# Side-chain replacements in a minibinder against a Desulfacinum leucine rich repeat variant

The target was a leucine rich repeat variant from Desulfacinum.

Target sequence: MEDKDPKTGKRDRAPLSVQIQQMTVPERIRLAMFGAKEARTLLMQDSNRVVQLAVLDNPKVTTSEVAAYANSRSVTEDVLRKIAANREWIKLYPIRLALVKNPKTPVGIAVKLVNTLLVQDLKLLSKSKAVSSVVVQAAKRKLSQKQA

Starting binder sequence: MSEEEREERNREVIEAIEEIFRRAKESGGGISPEELKEELEKILKKNIKEINIDEAMEKIIEFVYKYNLGDPRKIMMIVFDLYFKLLEVLEEE

Co-folded model of the target and the binder:
């Protein structure tokens, strides 16, 4: 009976993005923590840092979404730090690589993760101009260890 | 009450709320979610006509993450219960 796709609903309901604009911060945080993928996508772009962090506490968030957030240059450093602190997500190579390649990732985190990367990606990082020189040097040091 | 007086009262209430979180953190996170709810409810109900409830709740949620007293989802459910209860109190008055 109830239509869960707001774009195709029978009633004149505002798009989710408009509904979110009318919500208070507590309401947006609730939607981030319990809402569906469309809500999570919109709320990761929210101006409030706490709303963004709440998306990561949603049990429906997928590893595909987390990898996308780790690649994003528009998410906050706090989001990247929270992704890196999650023991299950950090086991996934695509997420580790995304974090290292993201210039917003705290340098200390990125350097630690460099040690877990494959030679192919270390070679690319060692020549990269997109990440900090500290990350580049960490990649060069790790390559030296693996190829010695 | 002037806008300036309300803003001052908001700041005072938010500072008192943060002190609850700070004390809980210093005690090794020894406050139960129920005790936290009771402490927050007491302060908020006392000041409910003088403060901006949405701003206060925003700050409380920020403090949940800042002080990391336990499972944030469990604590947030209690905070949301309190928020809606307090909104009912405002509507009755």
């Amino acid at each position: 009976m109830e239509d869960k796709d707001p774009k195709t609903g029978k009633r004149d309901r505002a798009p989710l993005s408009v509904q979110i604009q009318q919500m208070t911060v507590p309401e947006r945080i609730r939607l981030a923590m319990f809402g569906a993928k469309e809500a999570r996508t919109l709320l990761m772009q929210d101006s409030n840092r706490v709303v963004q962090l709440a998306v990561l506490d949603n049990p429906k968030v997928t590893t595909s979404e987390v990898a996308a957030y780790a690649n994003s240059r528009s998410v906050t450093e706090d989001v990247l730090r929270k992704i890196a602190a999650n023991r299950e997500w950090i086991k996934l190579y695509p997420i580790r690589l995304a974090l290292v390649k993201n210039p917003k990732t705290p340098v200390g985190i990125a350097v630690k993760l460099v040690n877990t990367l494959l030679v192919q990606d270390l070679k690319l990082l060692s020549k990269s101009k997109a990440v900090s020189s500290v990350v580049v040097q960490a990649a060069k040091r790790k390559l030296s260890q693996k190829q010695a | 009450m002037s806008e300036e007086e309300r803003e001052e009262r908001n700041r005072e209430v938010i500072e008192a709320i943060e002190e609850i979180f700070r004390r809980a953190k210093e005690s090794g996170g020894g406050i139960s979610p129920e005790e936290l709810k009771e402490e927050l409810e007491k302060i908020l109900k006392k000041n409910i006509k003088e403060i901006n409830i949405d701003e206060a709740m925003e700050k409380i949620i920020e403090f949940v993450y800042k002080y990391n007293l336990g499972d944030p989802r469990k604590i947030m459910m209690i905070v949301f219960d309190l928020y809606f209860k307090l909104l009912e109190v405002l509507e009755e008055e």

All structures and changes in binding were computed, not measured.

## Binder helices 3 and 4

Following F80A/Y83F, the complex showed impaired predicted binding. The replacements removed an aromatic ring and a hydroxyl from helix 4. Neither the starting binder nor the variant could be placed reliably on the target, so no contact could explain the decline.

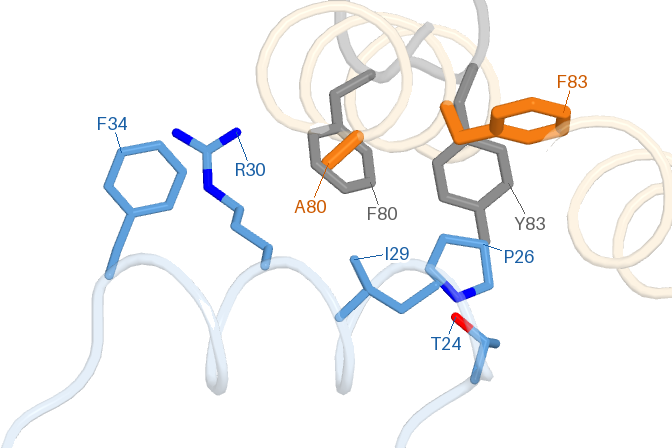
F80A/Y83F with target T24, P26, I29, R30 and F34, showing old side chains in gray, new ones in orange and target residues in blue. Throughout, dashed lines are the polar contacts of just the one model drawn; the text goes by what most predictions agree on, which may be fewer bonds.

With Y65M/M77F, the binder was predicted to bind more loosely. Helix 3 lost an aromatic ring and helix 4 gained one, but the binding mode remained undefined.

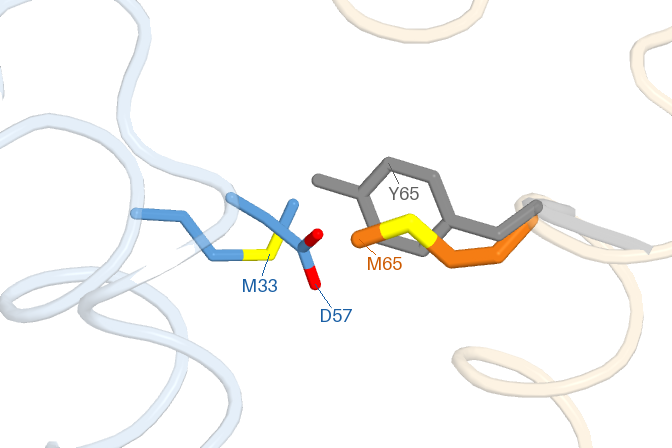
Y65M with target M33 and D57, the old binder superposed on the new pose.

The R73K/F80K variant's affinity was estimated to be lower than that of the parent sequence, still the starting binder. Exchanging a helix 4 phenylalanine for lysine may have removed useful hydrophobic surface, although no dependable pose was available to support this.

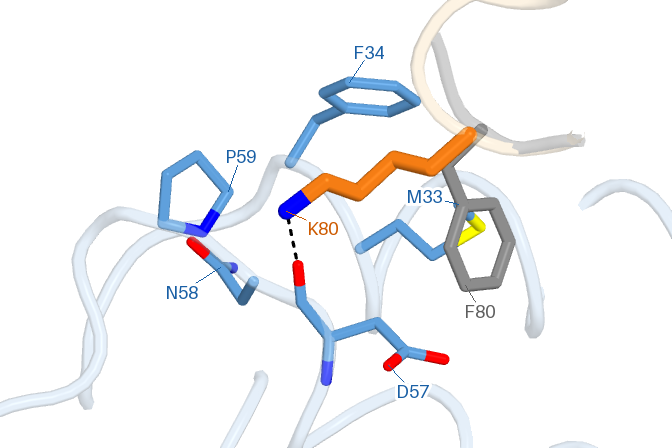
F80K with target M33, F34, D57, N58 and P59, the old binder superposed on the new pose.

For E62S/Y83D, binding probably deteriorated. Helix 3 lost a carboxylate, while helix 4 gained one in place of a ring. The placement was again uncertain, and the starting sequence was retained.

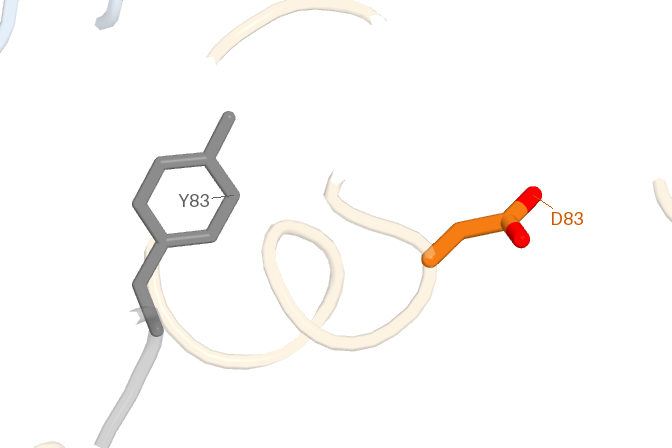
Y83D, the old binder superposed on the new pose, with no target residue close enough to draw.

## Helix 1 and the helix 3–4 surface

Following E8K/L87K, the complex showed improved predicted binding, and this variant became the parent sequence. The binder now adopted a defined pose, yet neither K8 in helix 1 nor K87 in helix 4 touched the target consistently. Any benefit from the added positive charge or the removed leucine was presumably indirect.

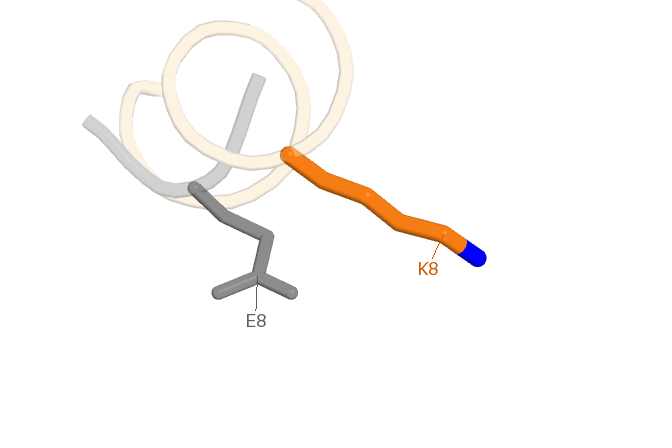
E8K, with no target residue close enough to draw.

With R73K/F80Y, the binder was expected to bind far more loosely. In the parent sequence, R73 lay against target M33, F34 and P59, and F80 against target I29, R30, M33 and F34. The variant had no reliable pose. A hydroxyl may have been poorly accommodated on this largely nonpolar patch, although the lysine could also have contributed.

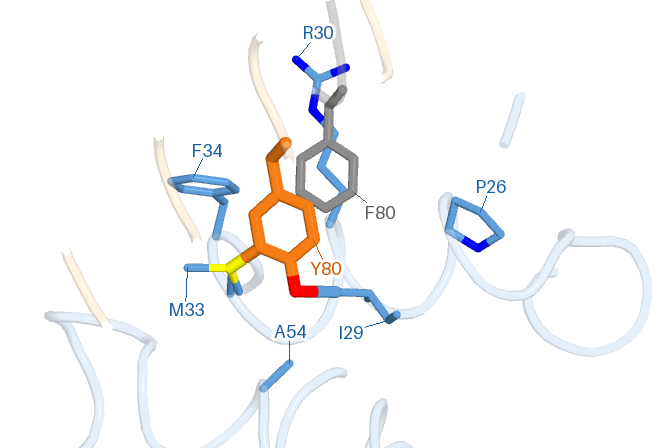
F80Y with target P26, I29, R30, M33, F34 and A54.

The I61K/M76L variant's affinity was estimated to be far below that of the parent sequence. I61 in helix 3 had rested on target P26 and I29, and M76 in helix 4 on target M33. The defined pose disappeared, plausibly because burying lysine against hydrocarbon side chains is costly, though the effect of M76L was not separated.

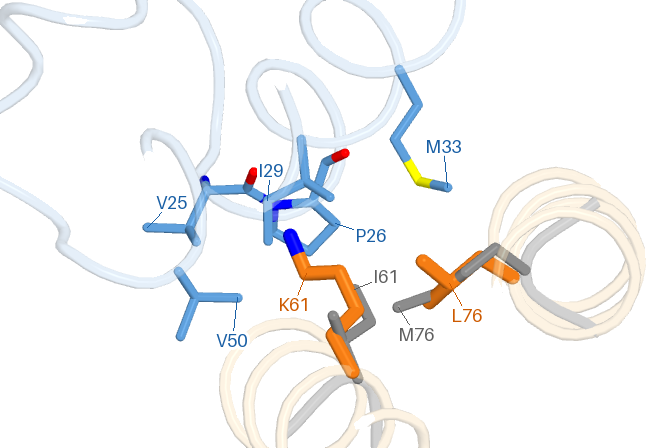
I61K/M76L with target V25, P26, I29, M33 and V50, the variant superposed on the earlier pose.

For E62N/R73H, binding probably weakened, and the placement became uncertain. E62 had only grazed target V50, whereas R73 had packed against target M33, F34 and P59. The shorter, polar histidine may have covered that surface less well.

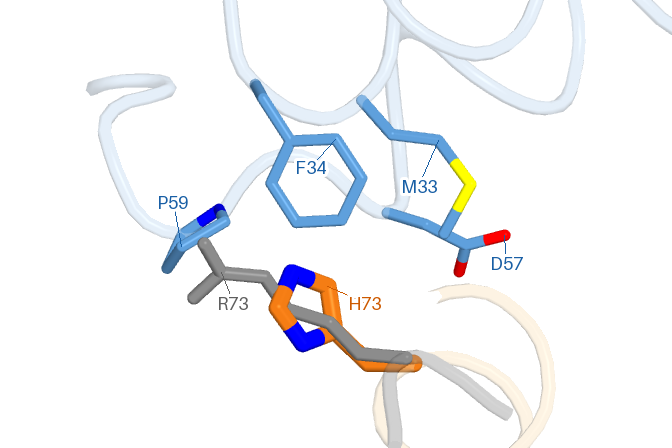
R73H with target M33, F34, D57 and P59.

## The N-terminal half of helix 4

Following P72A/M77L, predicted binding was essentially unchanged, and the variant was not carried forward. L77 packed against target F34 as methionine had, suggesting that either nonpolar side chain could serve. A72 lost proline's marginal contact with target M33, while binder R73 gained a hydrogen bond to the backbone of target D57.

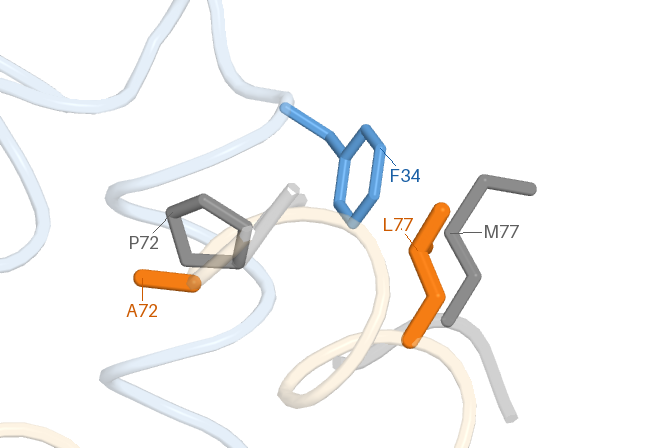
P72A/M77L with target F34.

With P72V/V79L, the binder was predicted to bind far more tightly, and both replacements entered the parent sequence. The contacts did not account for so large a gain. V72 only brushed target D57, position 79 still had no consistent target contact, and binder R73 ceased to pack against target M33. Altered packing within the binder was one possible explanation.

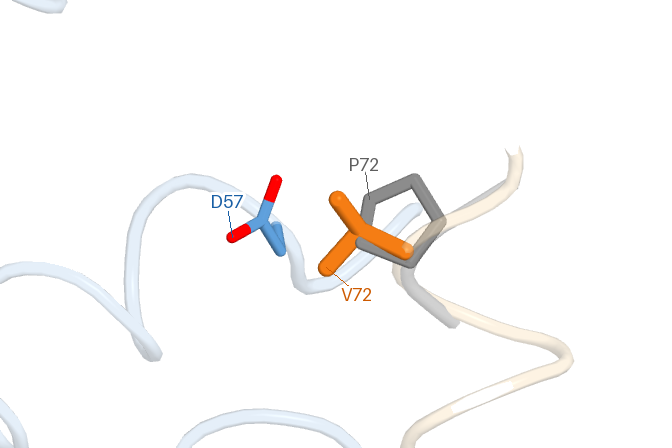
P72V with target D57.

## Aromatic positions and their neighbours

The D54Q/Y65R variant's affinity was estimated to be much lower than that of the parent sequence, and its pose was unresolved. In helix 3, D54 had contacted target T24, while Y65 had packed against target V50, L53 and D57 and hydrogen-bonded to that aspartate. Arginine could in principle pair with the aspartate, but might have substituted poorly for a ring on the nonpolar residues.

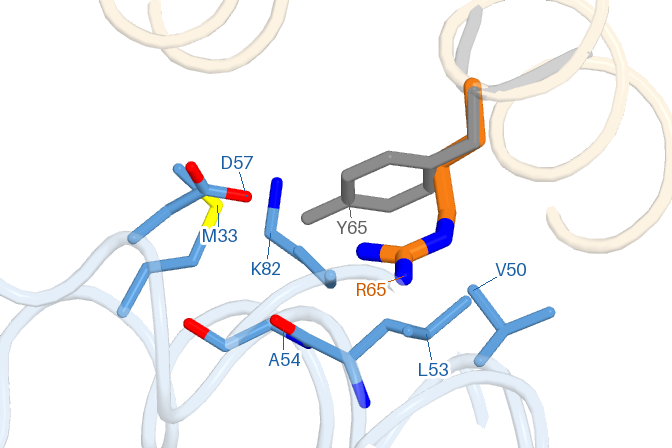
Y65R with target M33, V50, L53, A54, D57 and K82, the variant superposed on the earlier pose.

For F80Y/Y83V, binding probably deteriorated sharply, with no dependable pose remaining. F80 had covered target I29, R30, M33 and F34, and Y83 had hydrogen-bonded to target T24 while resting on target P26. Valine could not form that bond, and tyrosine again added polarity at position 80, so either replacement could have been responsible.

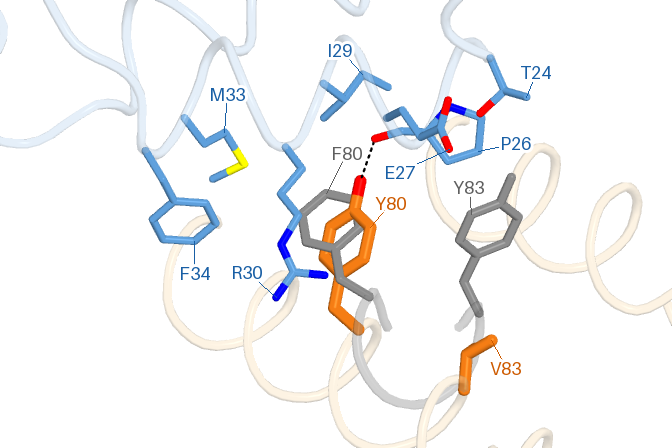
F80Y/Y83V with target T24, P26, E27, I29, R30, M33 and F34.

Following I61V/Y83R, modelled binding stayed about the same, and the parent sequence was kept. V61 still contacted target I29 and also met target V50. R83 preserved the hydrogen bond to target T24 and the packing on target P26, and added a salt bridge to target E27. Gains and losses elsewhere, including the separation of binder F84 from target E27, may have balanced out.

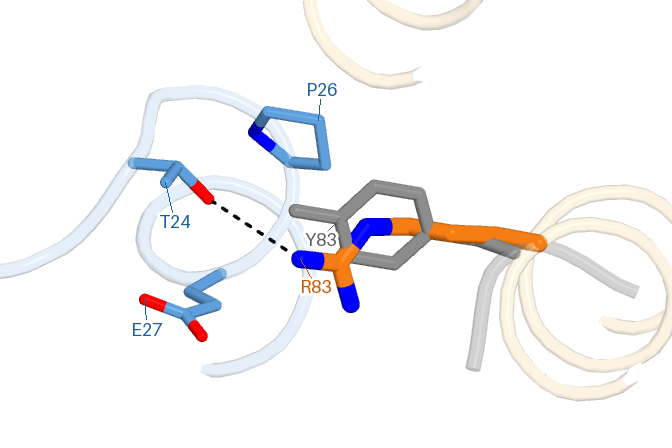
Y83R with target T24, P26 and E27.

With E62S/Y65P, the binder was expected to bind much more loosely. Neither new residue held a consistent target contact, so the packing of E62 on target V50 was lost, along with the packing and hydrogen bond of Y65. Proline, which lacks a backbone NH, may also have distorted helix 3.

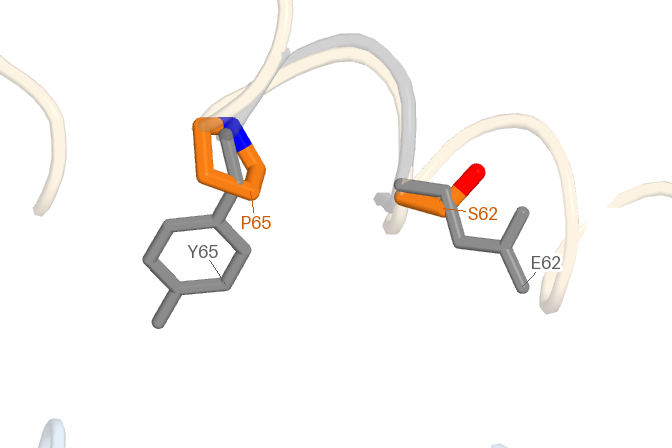
E62S/Y65P, the old binder superposed on the new pose, with no target residue close enough to draw.

## Positions facing target I29, F34 and V50

The R73L/F84Y variant's affinity was estimated to be higher than that of the parent sequence, which it replaced. L73 gave up arginine's hydrogen bonds to the backbone of target M33 and D57 but kept the packing on target F34 and P59, suggesting that nonpolar contact mattered more here. Y84 lay against target E27 and R30, as phenylalanine had. The gain could not be assigned to either replacement alone.

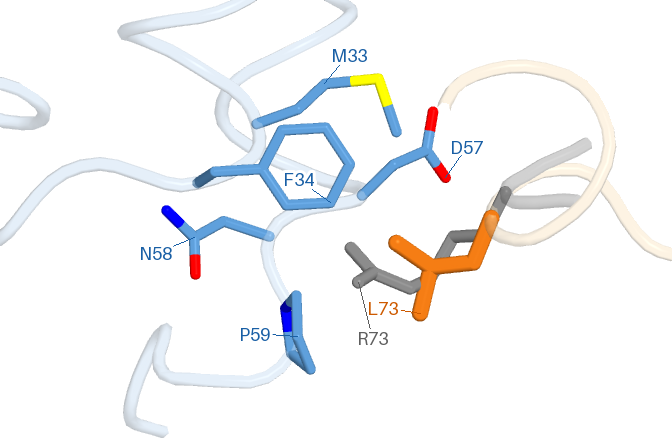
R73L with target M33, F34, D57, N58 and P59.

For F80M/Y83K, binding probably declined steeply, and the binder could no longer be placed reliably. Flexible chains replaced the rings that had covered target I29, R30 and F34 (from position 80) and target T24 and P26 (from position 83). Since arginine had been tolerated at 83, the loss of F80 was the likelier cause, although lysine need not behave like arginine.

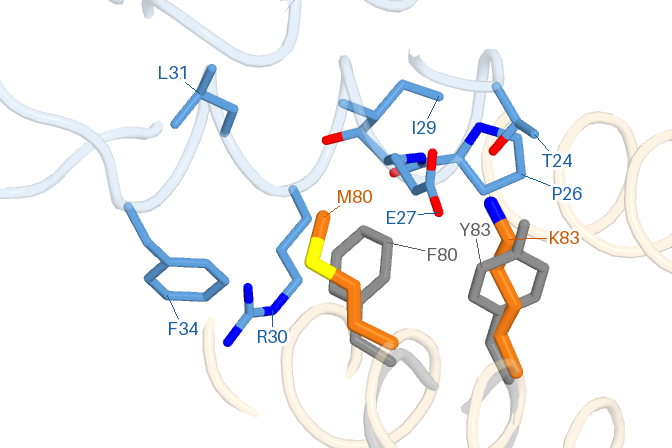
F80M/Y83K with target T24, P26, E27, I29, R30, L31 and F34, the variant superposed on the earlier pose.

Following E58Y/E62R, the complex showed impaired predicted binding and a different pose. In helix 3, E58 had packed on target V25 and hydrogen-bonded to target N48, and E62 had contacted target V50. Y58 instead lay against target I29, V50, L53, A54 and D57, hydrogen-bonding to the last, much of which had been the site of binder Y65. R62 formed a salt bridge with target D57 but approached the like-charged target K82. The new contacts apparently did not compensate for the rearrangement.

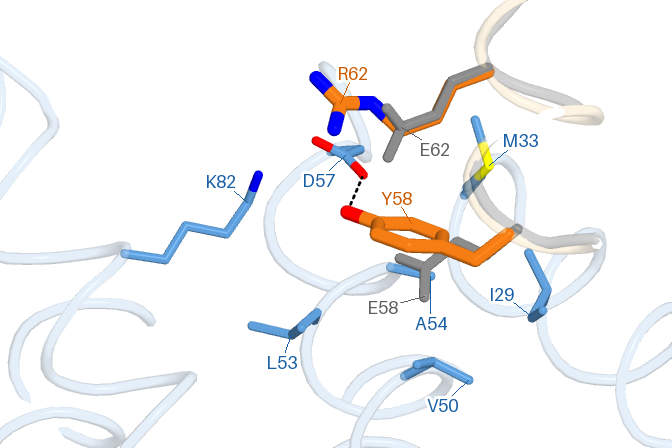
E58Y/E62R with target I29, M33, V50, L53, A54, D57 and K82, the old binder superposed on the new pose.

With I61L/E93Q, the binder was predicted to bind more tightly, and the variant was adopted. L61 reached target P26 as well as I29, and binder L73 gained contact with target M33. Residue 93, at the C terminus, had no consistent target contact in either form. Better nonpolar packing was a plausible cause, but an effect of removing the charge could not be excluded.

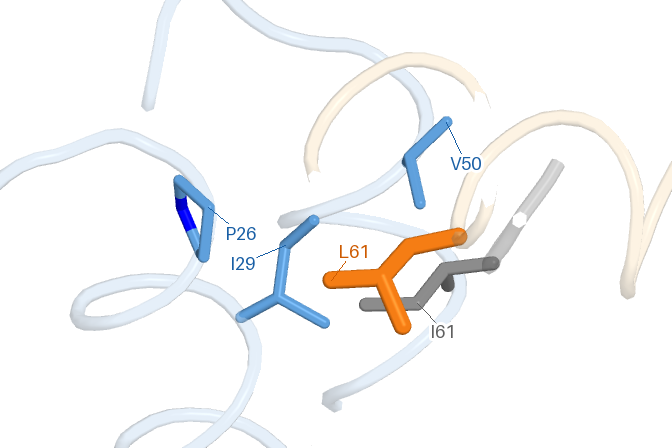
I61L with target P26, I29 and V50.

## The interface as a whole

The best design carried E8K/I61L/P72V/R73L/V79L/F84Y/L87K/E93Q. It had a confidently modelled interface and far better predicted binding than the starting binder.

Final binder sequence: MSEEEREKRNREVIEAIEEIFRRAKESGGGISPEELKEELEKILKKNIKEINIDEAMEKILEFVYKYNLGDVLKIMMILFDLYYKLKEVLEEQ

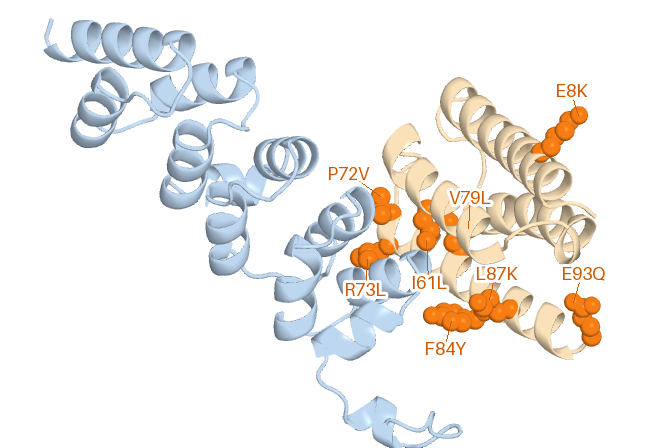
The final complex, with the target in pale blue, the binder in pale orange and side chains that differ from the start as orange spheres.

The predictions favored a largely nonpolar face on binder helices 3 and 4. At its centre were F80 against target I29, R30 and F34, and L61 against target P26 and I29. Binder M57 also packed on target P26, while L73, M76 and M77 together covered target M33, F34 and P59. Aliphatic side chains suited positions 61 and 73, and leucine was tolerated at 77.

Around this centre, the models favored side chains that both pack and hydrogen-bond: Y65 at target V50, L53 and D57, E58 at target V25 and N48, and tyrosine or arginine at 83 beside target T24 and P26. Binder D54, E62 and Y84 completed the rim at target T24, V50 and R30, respectively. K8, V72, L79, K87 and Q93 were carried in improved variants despite little or no target contact.

The predictions argued against replacing F80 or Y65, placing lysine at 61, introducing proline at 65, or pairing Y58 with R62. New salt bridges did not by themselves bring better predicted binding. Because every variant combined two replacements, these preferences for individual positions remained inferences.